Q: What is the target, and where does the antibody sit on it?

A: It is an RNA polymerase sigma factor from Pseudomonadota, or possibly one domain of it. The site is a mostly helical surface that mixes hydrophobic and charged side chains. All structures are models, and whether a mutation strengthens, weakens or maintains binding is computed rather than measured.

Q: The target sequence is: MHQANASAPAEDPSELIARVCRRDLRAFECLYRDYHPRLTRFLTSMIRRPQLVEEVLNDTMLVVWNQPERYNGASKLSTWIFAIAYRKALMALQRQDDPVDDGRAESRASAEAGPEDELGQRQVRKILLKAIGELSPDHRTVVDLTYFHEIGYREIAEIMDCPVDTVKTRMFHARRHLRRRLAGGLADWL

The starting antibody Fv is: VH: EVQLVQSGAEVKKPGSSVKVSCKASGGAFFLSRISWVRQAPGQGLEWMGAITILSGITNYAQKFQGRVTITADESTSTAYMELSSLRSEDTAVYYCARQKVFALDLDYWGQGTLVTVSS VL: NFMLTQPHSVSESPGKTVTISCTRSSGDNIDNFVQWYQQRPGSAPTTVIYEGDKRPSGVPDRFSGSIDSSSNSASLTISGLKTEDEADYYCQSVGDSPGIMIFGGGTKLTVL

Predicted structure:
Amino acid sequence: MHQANASAPAEDPSELIARVCRRDLRAFECLYRDYHPRLTRFLTSMIRRPQLVEEVLNDTMLVVWNQPERYNGASKLSTWIFAIAYRKALMALQRQDDPVDDGRAESRASAEAGPEDELGQRQVRKILLKAIGELSPDHRTVVDLTYFHEIGYREIAEIMDCPVDTVKTRMFHARRHLRRRLAGGLADWL
Amino acid sequence: EVQLVQSGAEVKKPGSSVKVSCKASGGAFFLSRISWVRQAPGQGLEWMGAITILSGITNYAQKFQGRVTITADESTSTAYMELSSLRSEDTAVYYCARQKVFALDLDYWGQGTLVTVSS
Amino acid sequence: NFMLTQPHSVSESPGKTVTISCTRSSGDNIDNFVQWYQQRPGSAPTTVIYEGDKRPSGVPDRFSGSIDSSSNSASLTISGLKTEDEADYYCQSVGDSPGIMIFGGGTKLTVL
């Protein structure tokens, strides 16, 4: 007989969310600690300003704390949490002024390279990140979830609330854009 | 020009593990996805799994989940595939193959590594 | 995940045309995400068609690919067959998850 509560392994998500439903603050702290880096990475792909990323992340986890019973178990807990984060990020982007100055300042600060650095690789990385940033929110989200979060097309479709075929079409168009943007001197890299 | 050079042939006993290396040169390893594909004698190609170097994320075919581990070392531009709990039916040529991270095809292949599992 | 079914073998005379099919067993319809590889004995595979109908540089235009949504299949067509085309041919697609690849069982082409 296993004790399913306090002695459970750290990665039992159904047990953690059930404990949050019972207002267990330590269970919520475990979820928050697990999801903070994952959501930071995801939200940074959508939102340029770090303070806004942190605001949306905390708003997301506040929903998990205040309304954990909305998770019904039909999907993975991660899918549910990422869906909340996605929707809040979209709302945050609608409120945001043009982020061009933030993007240019960030790109400019990271563009400096020393003589010893592998200038080609740093330049390719910057061009790639800029090309990803040029994608529409829908295309950028599919690229990020696919390549940085081990999330399959069906789960992405649930997160983005769209048909699986729409996810595949968005991925096709995103790949096409990235190939075009990186063409020329970078063709061998893609 | 991209080249993938694999480690040499291995003879293993059932129940042991094998780790095959795949060193890439001539391209941007950072922008690569490295797949492992095996081929048993007289049989077809079987995809085992892959690692996306950009993110460090791995994907495994369901058949190999739990027995295969794919890793990479960016500093040496080398990917590794380790297969554990070897059986005689794991006797095969093991290929590594490169995919540009946003492409759909495997455009460069290693020479293959024969792994023989026999008692 | 699904299976990609190919005929086990096909044969045809030099100068003729052969078509090798690749049929998706279930799930979503087959699309442009199909690649074709040629493997000669003792060698690693090489790409002859990618994204359904595109040829890499250096592949002769007598190799062509097509998609037939009504039969849920892809086809590799080789016209003007040469003895050097004798090889195993594999189709490949992406799985239901974006990190997964699925290979067909392979087709041995014999040129008589």

How are their residues named?

A: H: marks the antibody's heavy chain and L: its light chain, while target residues have no prefix. Numbering is sequential along each chain. Each mutation is made on the current lead, the best design so far, and compared with it.

Q: The first step is H:Leu31→Lys in CDR-H1, where the leucine lies against Val124, Leu128 and Trp189. What happens?

A: Predicted binding is much weaker, and the variant has no reliable pose. Placing a charge among these hydrophobic residues is probably costly.

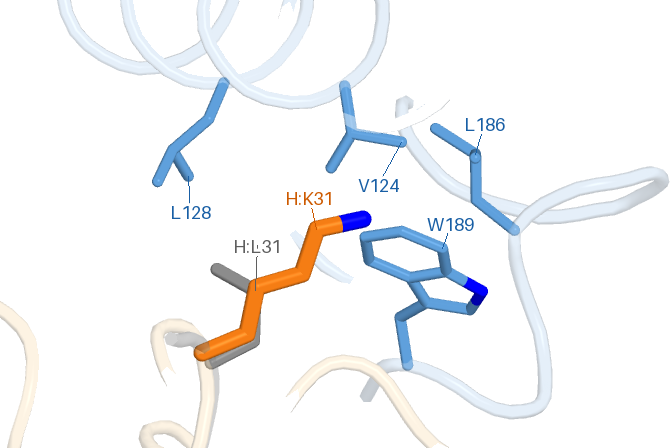
H:Leu31→Lys is overlaid on the earlier pose near Val124, Leu128 and Trp189, with the old side chain gray, the new one orange and target residues blue. Throughout, dashed lines are the polar contacts of just the one model drawn; the text goes by what most predictions agree on, which may be fewer bonds.

Q: H:Ile57 in CDR-H2 touches Phe148, His149 and Glu150. How does H:Ile57→Arg fare?

A: Computed binding goes down. One might expect arginine to pair with Glu150, but the model is too uncertain to show its contacts. Its length may be hard to accommodate.

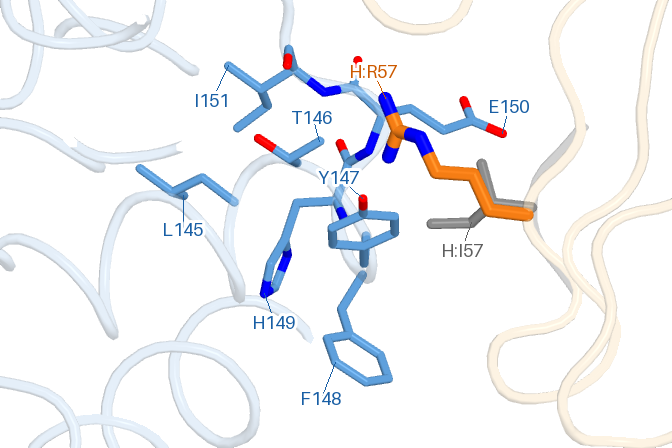
H:Ile57→Arg is overlaid on the earlier pose near Phe148, His149 and Glu150.

Q: What about L:Asp96→Lys in CDR-L3? The aspartate only grazes Tyr153 and Arg154.

A: That is a large predicted loss. No dependable pose emerges, but reversing the charge beside Arg154 plausibly turns attraction into repulsion, which needs no close contact.

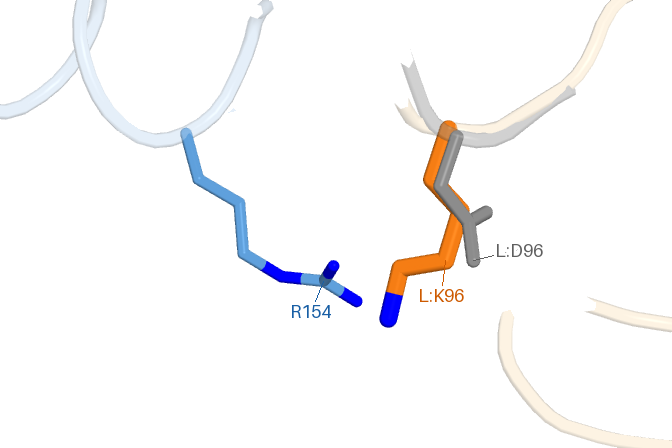
L:Asp96→Lys is overlaid on the earlier pose beside Arg154.

Q: H:Phe102 in CDR-H3 nestles among Leu128, Tyr147, Leu178 and Leu190. What comes of H:Phe102→Leu?

A: Predicted binding is weaker, and the leucine's contacts cannot be assigned with confidence. It is still hydrophobic, but probably fills less of this pocket than the broad aromatic ring.

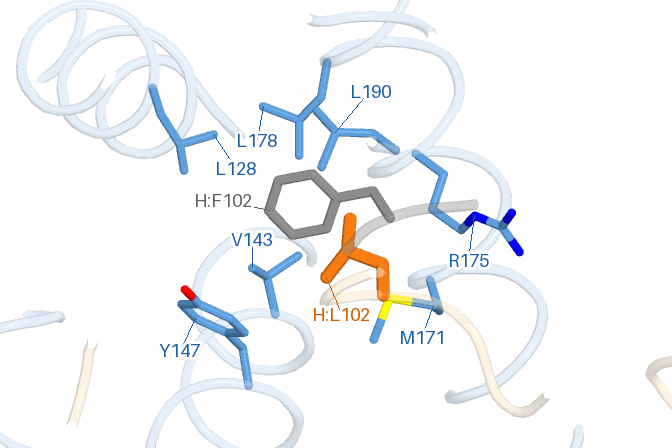
H:Phe102→Leu is shown among Leu128, Tyr147, Leu178 and Leu190.

Q: H:Ser55 in CDR-H2 hydrogen-bonds to the backbone of Tyr147 and rests on Phe148. What does H:Ser55→Arg do?

A: It is predicted to be harmful, and the antibody's placement becomes unclear. Arginine probably cannot reproduce a small side chain's close approach to the backbone.

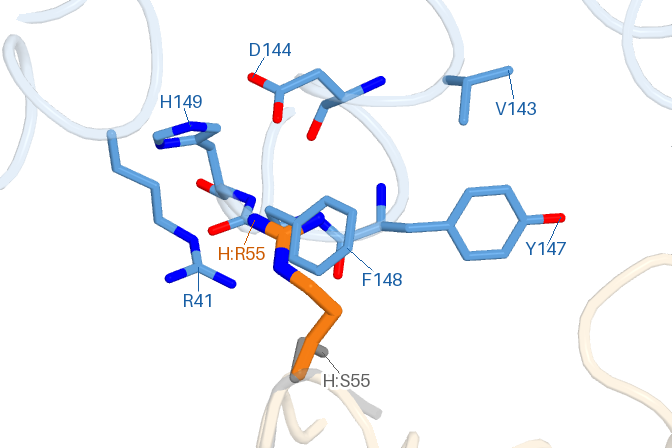
H:Ser55→Arg is overlaid on the earlier pose near Tyr147 and Phe148.

Q: H:Lys100 in CDR-H3 lies along Asp188, Trp189 and Leu190, with a hydrogen bond to the Leu190 backbone. How does H:Lys100→Tyr compare?

A: Computed binding goes down, with no trustworthy structure to explain it. A rigid ring may fit poorly where the flexible lysine lies.

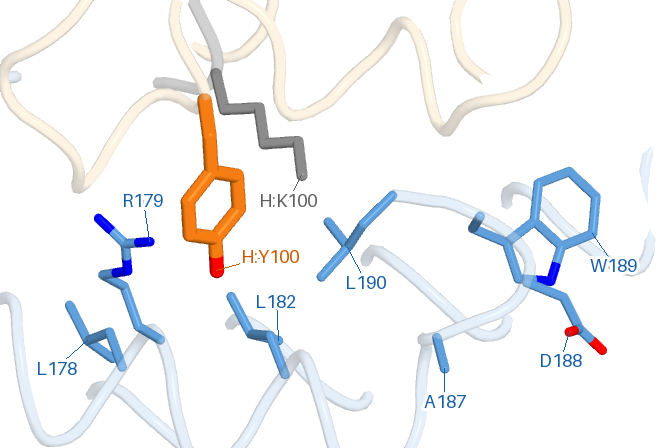
H:Lys100→Tyr is shown with Arg179, Asp188, Trp189 and Leu190.

Q: And H:Lys100→Asp, replacing that same lysine?

A: The predicted loss is large, and the pose is again uncertain. Such a short side chain may hold its negative charge near Asp188 without reaching a positive partner.

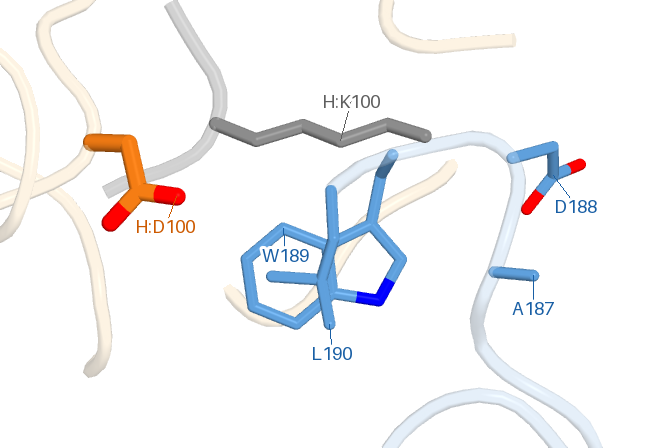
H:Lys100→Asp is shown beside Asp188, Trp189 and Leu190.

Q: H:Leu54 in CDR-H2 contacts Leu128 and Phe148. What is the effect of H:Leu54→Phe?

A: It is predicted to be helpful, and this variant becomes the current lead. The phenylalanine keeps both contacts and adds Tyr147, so the larger ring probably suits this aromatic patch. The pose also shifts: H:Phe30 reaches Leu128 and H:Phe102 reaches Leu182, while H:Ile57 leaves His149. Some of the benefit may come from that resettling.

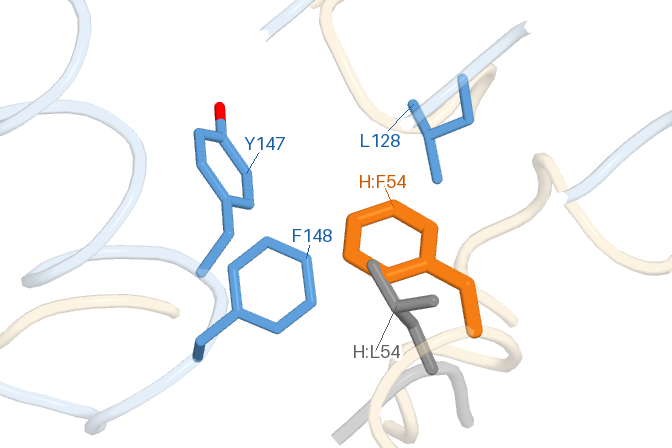
H:Leu54→Phe is shown with Leu128, Tyr147 and Phe148.

Q: In this lead, H:Leu31 touches Val124, Leu128, Leu186 and Trp189. What happens with H:Leu31→Gly?

A: Predicted binding is weaker. Glycine only brushes Trp189 and Leu190, and the likely cost is the hydrophobic surface left uncovered once the side chain is gone.

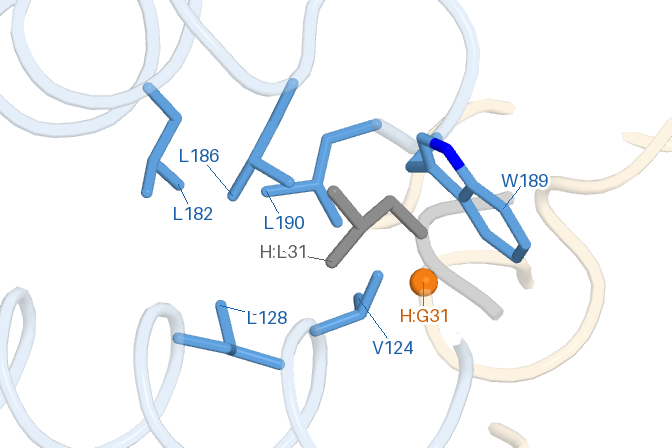
H:Leu31→Gly is shown near Val124, Leu128, Leu186 and Trp189.

Q: H:Val101 in CDR-H3 sits against Tyr147. How does H:Val101→Tyr turn out?

A: Computed binding goes down sharply. The new tyrosine makes no consistent contact with the target, which suggests that the space beside Tyr147 admits a compact side chain but not this ring.

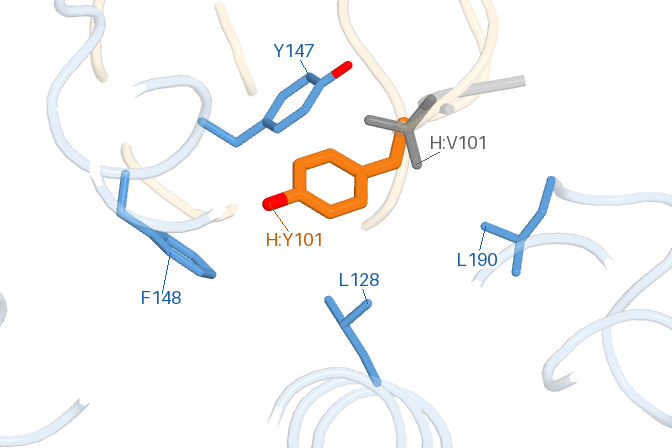
H:Val101→Tyr is shown with Leu128, Tyr147, Phe148 and Leu190.

Q: H:Lys100 now rests on Trp189 and Leu190. What about H:Lys100→Gly?

A: It is a predicted loss. Glycine hardly reaches either residue. H:Leu31 picks up Leu190, and H:Arg98 contacts Trp189 and hydrogen-bonds to its backbone, but H:Phe102 loses Leu182 and L:Asp28 loses its salt bridge to Lys168. Removing the side chain may loosen the loop, with effects across the interface.

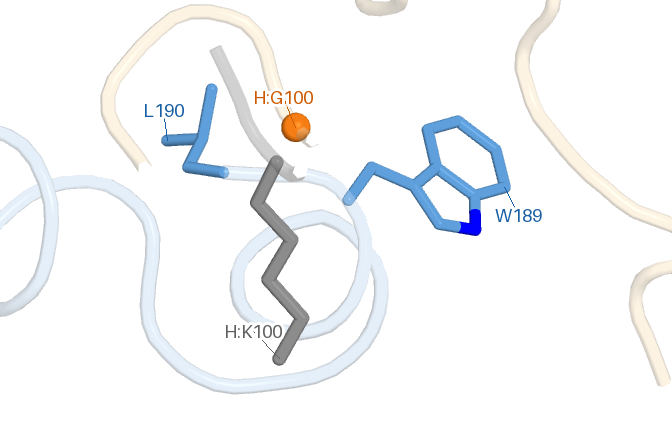
H:Lys100→Gly is shown beside Trp189 and Leu190.

Q: Starting again from the lysine on Trp189 and Leu190, what does H:Lys100→Glu give?

A: Predicted binding is stronger, so the mutation joins H:Phe54 in the current lead. The glutamate forms a salt bridge with Arg179, which H:Phe102 now touches too, although H:Ala28 and H:Leu31 lose Trp189. Glutamate is one carbon longer than aspartate, and that reach may explain why the two acids differ. The aspartate variant predates H:Phe54 and its shift in pose, however, so length is not the only difference.

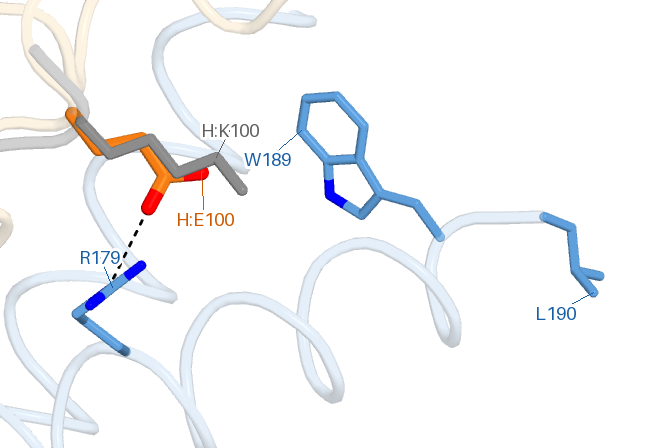
H:Lys100→Glu is shown with Arg179, Trp189 and Leu190.

Q: L:Pro98 in CDR-L3 meets Thr146 and Tyr153. How does L:Pro98→Gln do?

A: It is predicted to be harmless, but brings no clear gain, and the lead keeps proline. Glutamine touches Thr146 and Tyr147 and hydrogen-bonds to Arg175, while the backbone of H:Phe102 loses its own bond to that arginine. The exchange probably comes out about even.

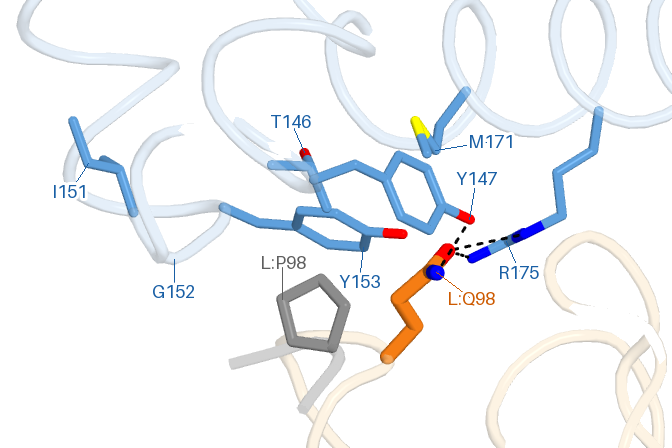
L:Pro98→Gln is shown near Thr146, Tyr147, Tyr153 and Arg175.

Q: H:Leu31 currently covers Val124, Leu128 and Leu186. What follows from H:Leu31→His?

A: Computed binding goes down. Histidine retains only Leu186. Taken with lysine and glycine, this suggests that the position needs both bulk and a nonpolar surface.

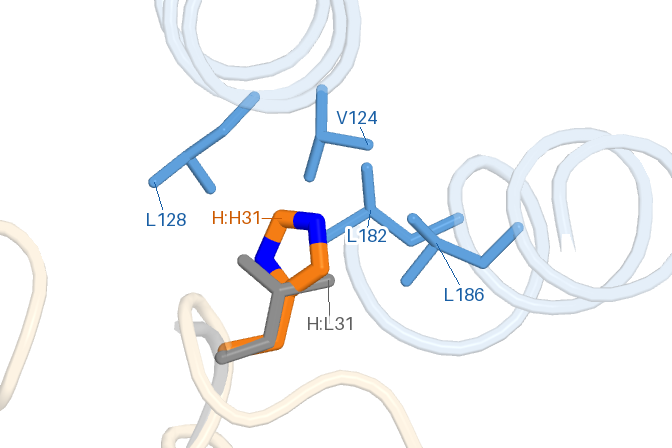
H:Leu31→His is shown among Val124, Leu128, Leu182 and Leu186.

Q: H:Ile57 now lies against Phe148 and Glu150. What does H:Ile57→Asn do?

A: Predicted binding is about the same, and isoleucine stays. Asparagine gives up Phe148 but remains against Glu150 and hydrogen-bonds to it. At this size, a polar contact seems able to stand in for a hydrophobic one.

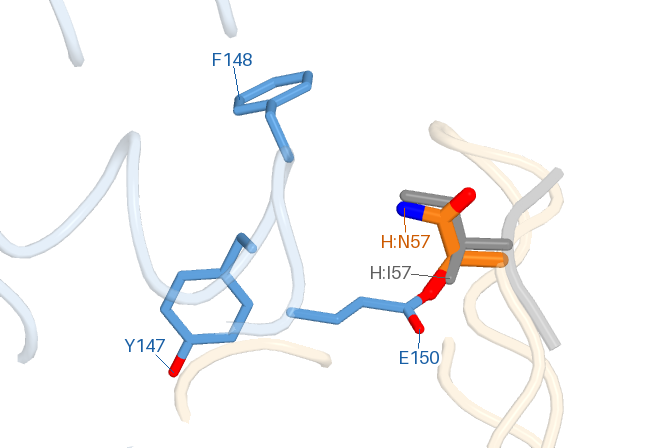
H:Ile57→Asn is shown with Tyr147, Phe148 and Glu150.

Q: H:Phe102 is surrounded by Leu128, Tyr147, Leu178, Arg179 and Leu182, and its backbone hydrogen-bonds to Arg175. How does H:Phe102→Met fare?

A: It is predicted to be very harmful, and the model settles on no convincing pose. Flexible methionine probably cannot fill the pocket as a flat, rigid ring does. As with leucine, being hydrophobic appears not to be enough.

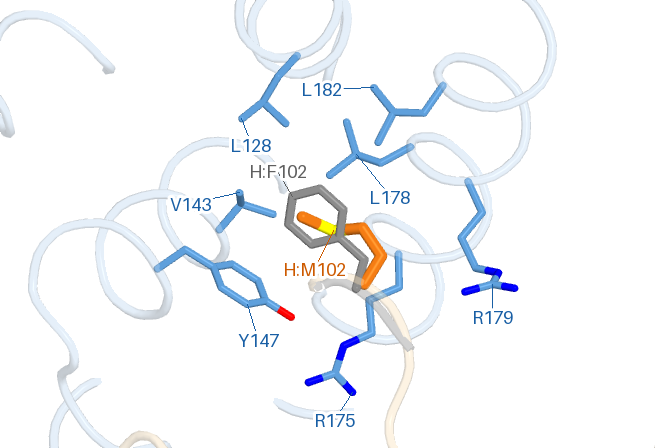
H:Phe102→Met is shown among Leu128, Tyr147, Arg175, Leu178 and Leu182.

Q: L:Gly99 in CDR-L3 has no lasting contact with the target. What happens in the step L:Gly99→Leu?

A: Computed binding goes up, making this the current lead. Leucine settles against Thr146 and Tyr147, probably covering surface that glycine leaves open. Elsewhere, H:Ala28 gains a contact with Leu186, and L:Asp96 gains one with Gly152.

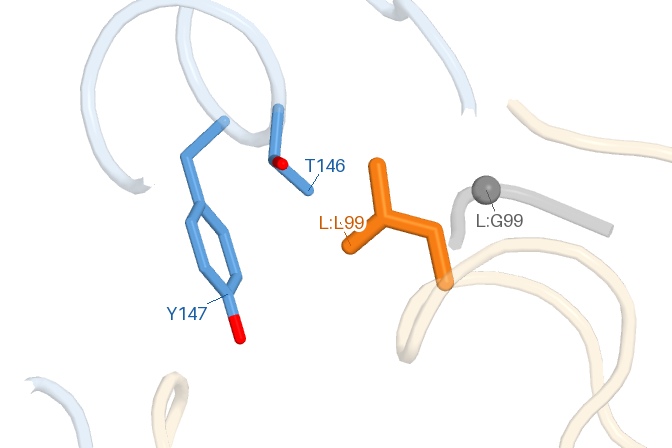
L:Gly99→Leu is shown beside Thr146 and Tyr147.

Q: Which design ranks highest overall?

A: The one carrying H:Leu54→Phe, H:Lys100→Glu and L:Gly99→Leu. Its predicted binding is much stronger than that of the starting design, and its interface is modelled with confidence.

Its sequence is: VH: EVQLVQSGAEVKKPGSSVKVSCKASGGAFFLSRISWVRQAPGQGLEWMGAITIFSGITNYAQKFQGRVTITADESTSTAYMELSSLRSEDTAVYYCARQEVFALDLDYWGQGTLVTVSS VL: NFMLTQPHSVSESPGKTVTISCTRSSGDNIDNFVQWYQQRPGSAPTTVIYEGDKRPSGVPDRFSGSIDSSSNSASLTISGLKTEDEADYYCQSVGDSPLIMIFGGGTKLTVL

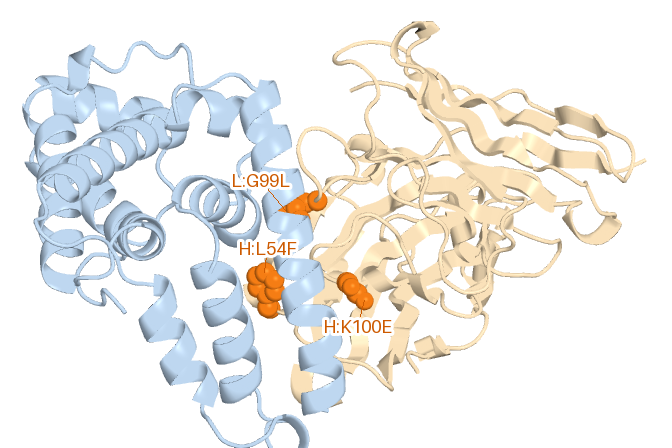
The final complex shows the target in pale blue and the antibody in pale orange, with H:Phe54, H:Glu100 and L:Leu99 as orange spheres.

Q: What does this target want from a binder?

A: The predictions favor a closely fitted hydrophobic core around Leu128 and Tyr147. That means an aromatic ring at H:102 reaching Leu178 and Leu182, another at H:54 against Phe148, and leucines at H:31 and L:99 to cover the Val124 and Thr146 patches. Around that core they favor acidic side chains facing the target's basic ones: H:Glu100 and L:Glu51 pair with Arg179, and L:Asp28 with Arg154 and Lys168, while L:Asp96 sits nearby and makes a backbone hydrogen bond with Tyr153. There is some freedom at H:57 and L:98, which accept asparagine and glutamine respectively.

The predictions disfavor lysine at L:96, arginine at H:55 or H:57, a bulky ring at H:101, a polar or absent side chain at H:31, and leucine or methionine at H:102. At H:100, glutamate is the only favored replacement among those tried, so a charge probably helps there only when it can reach its partner.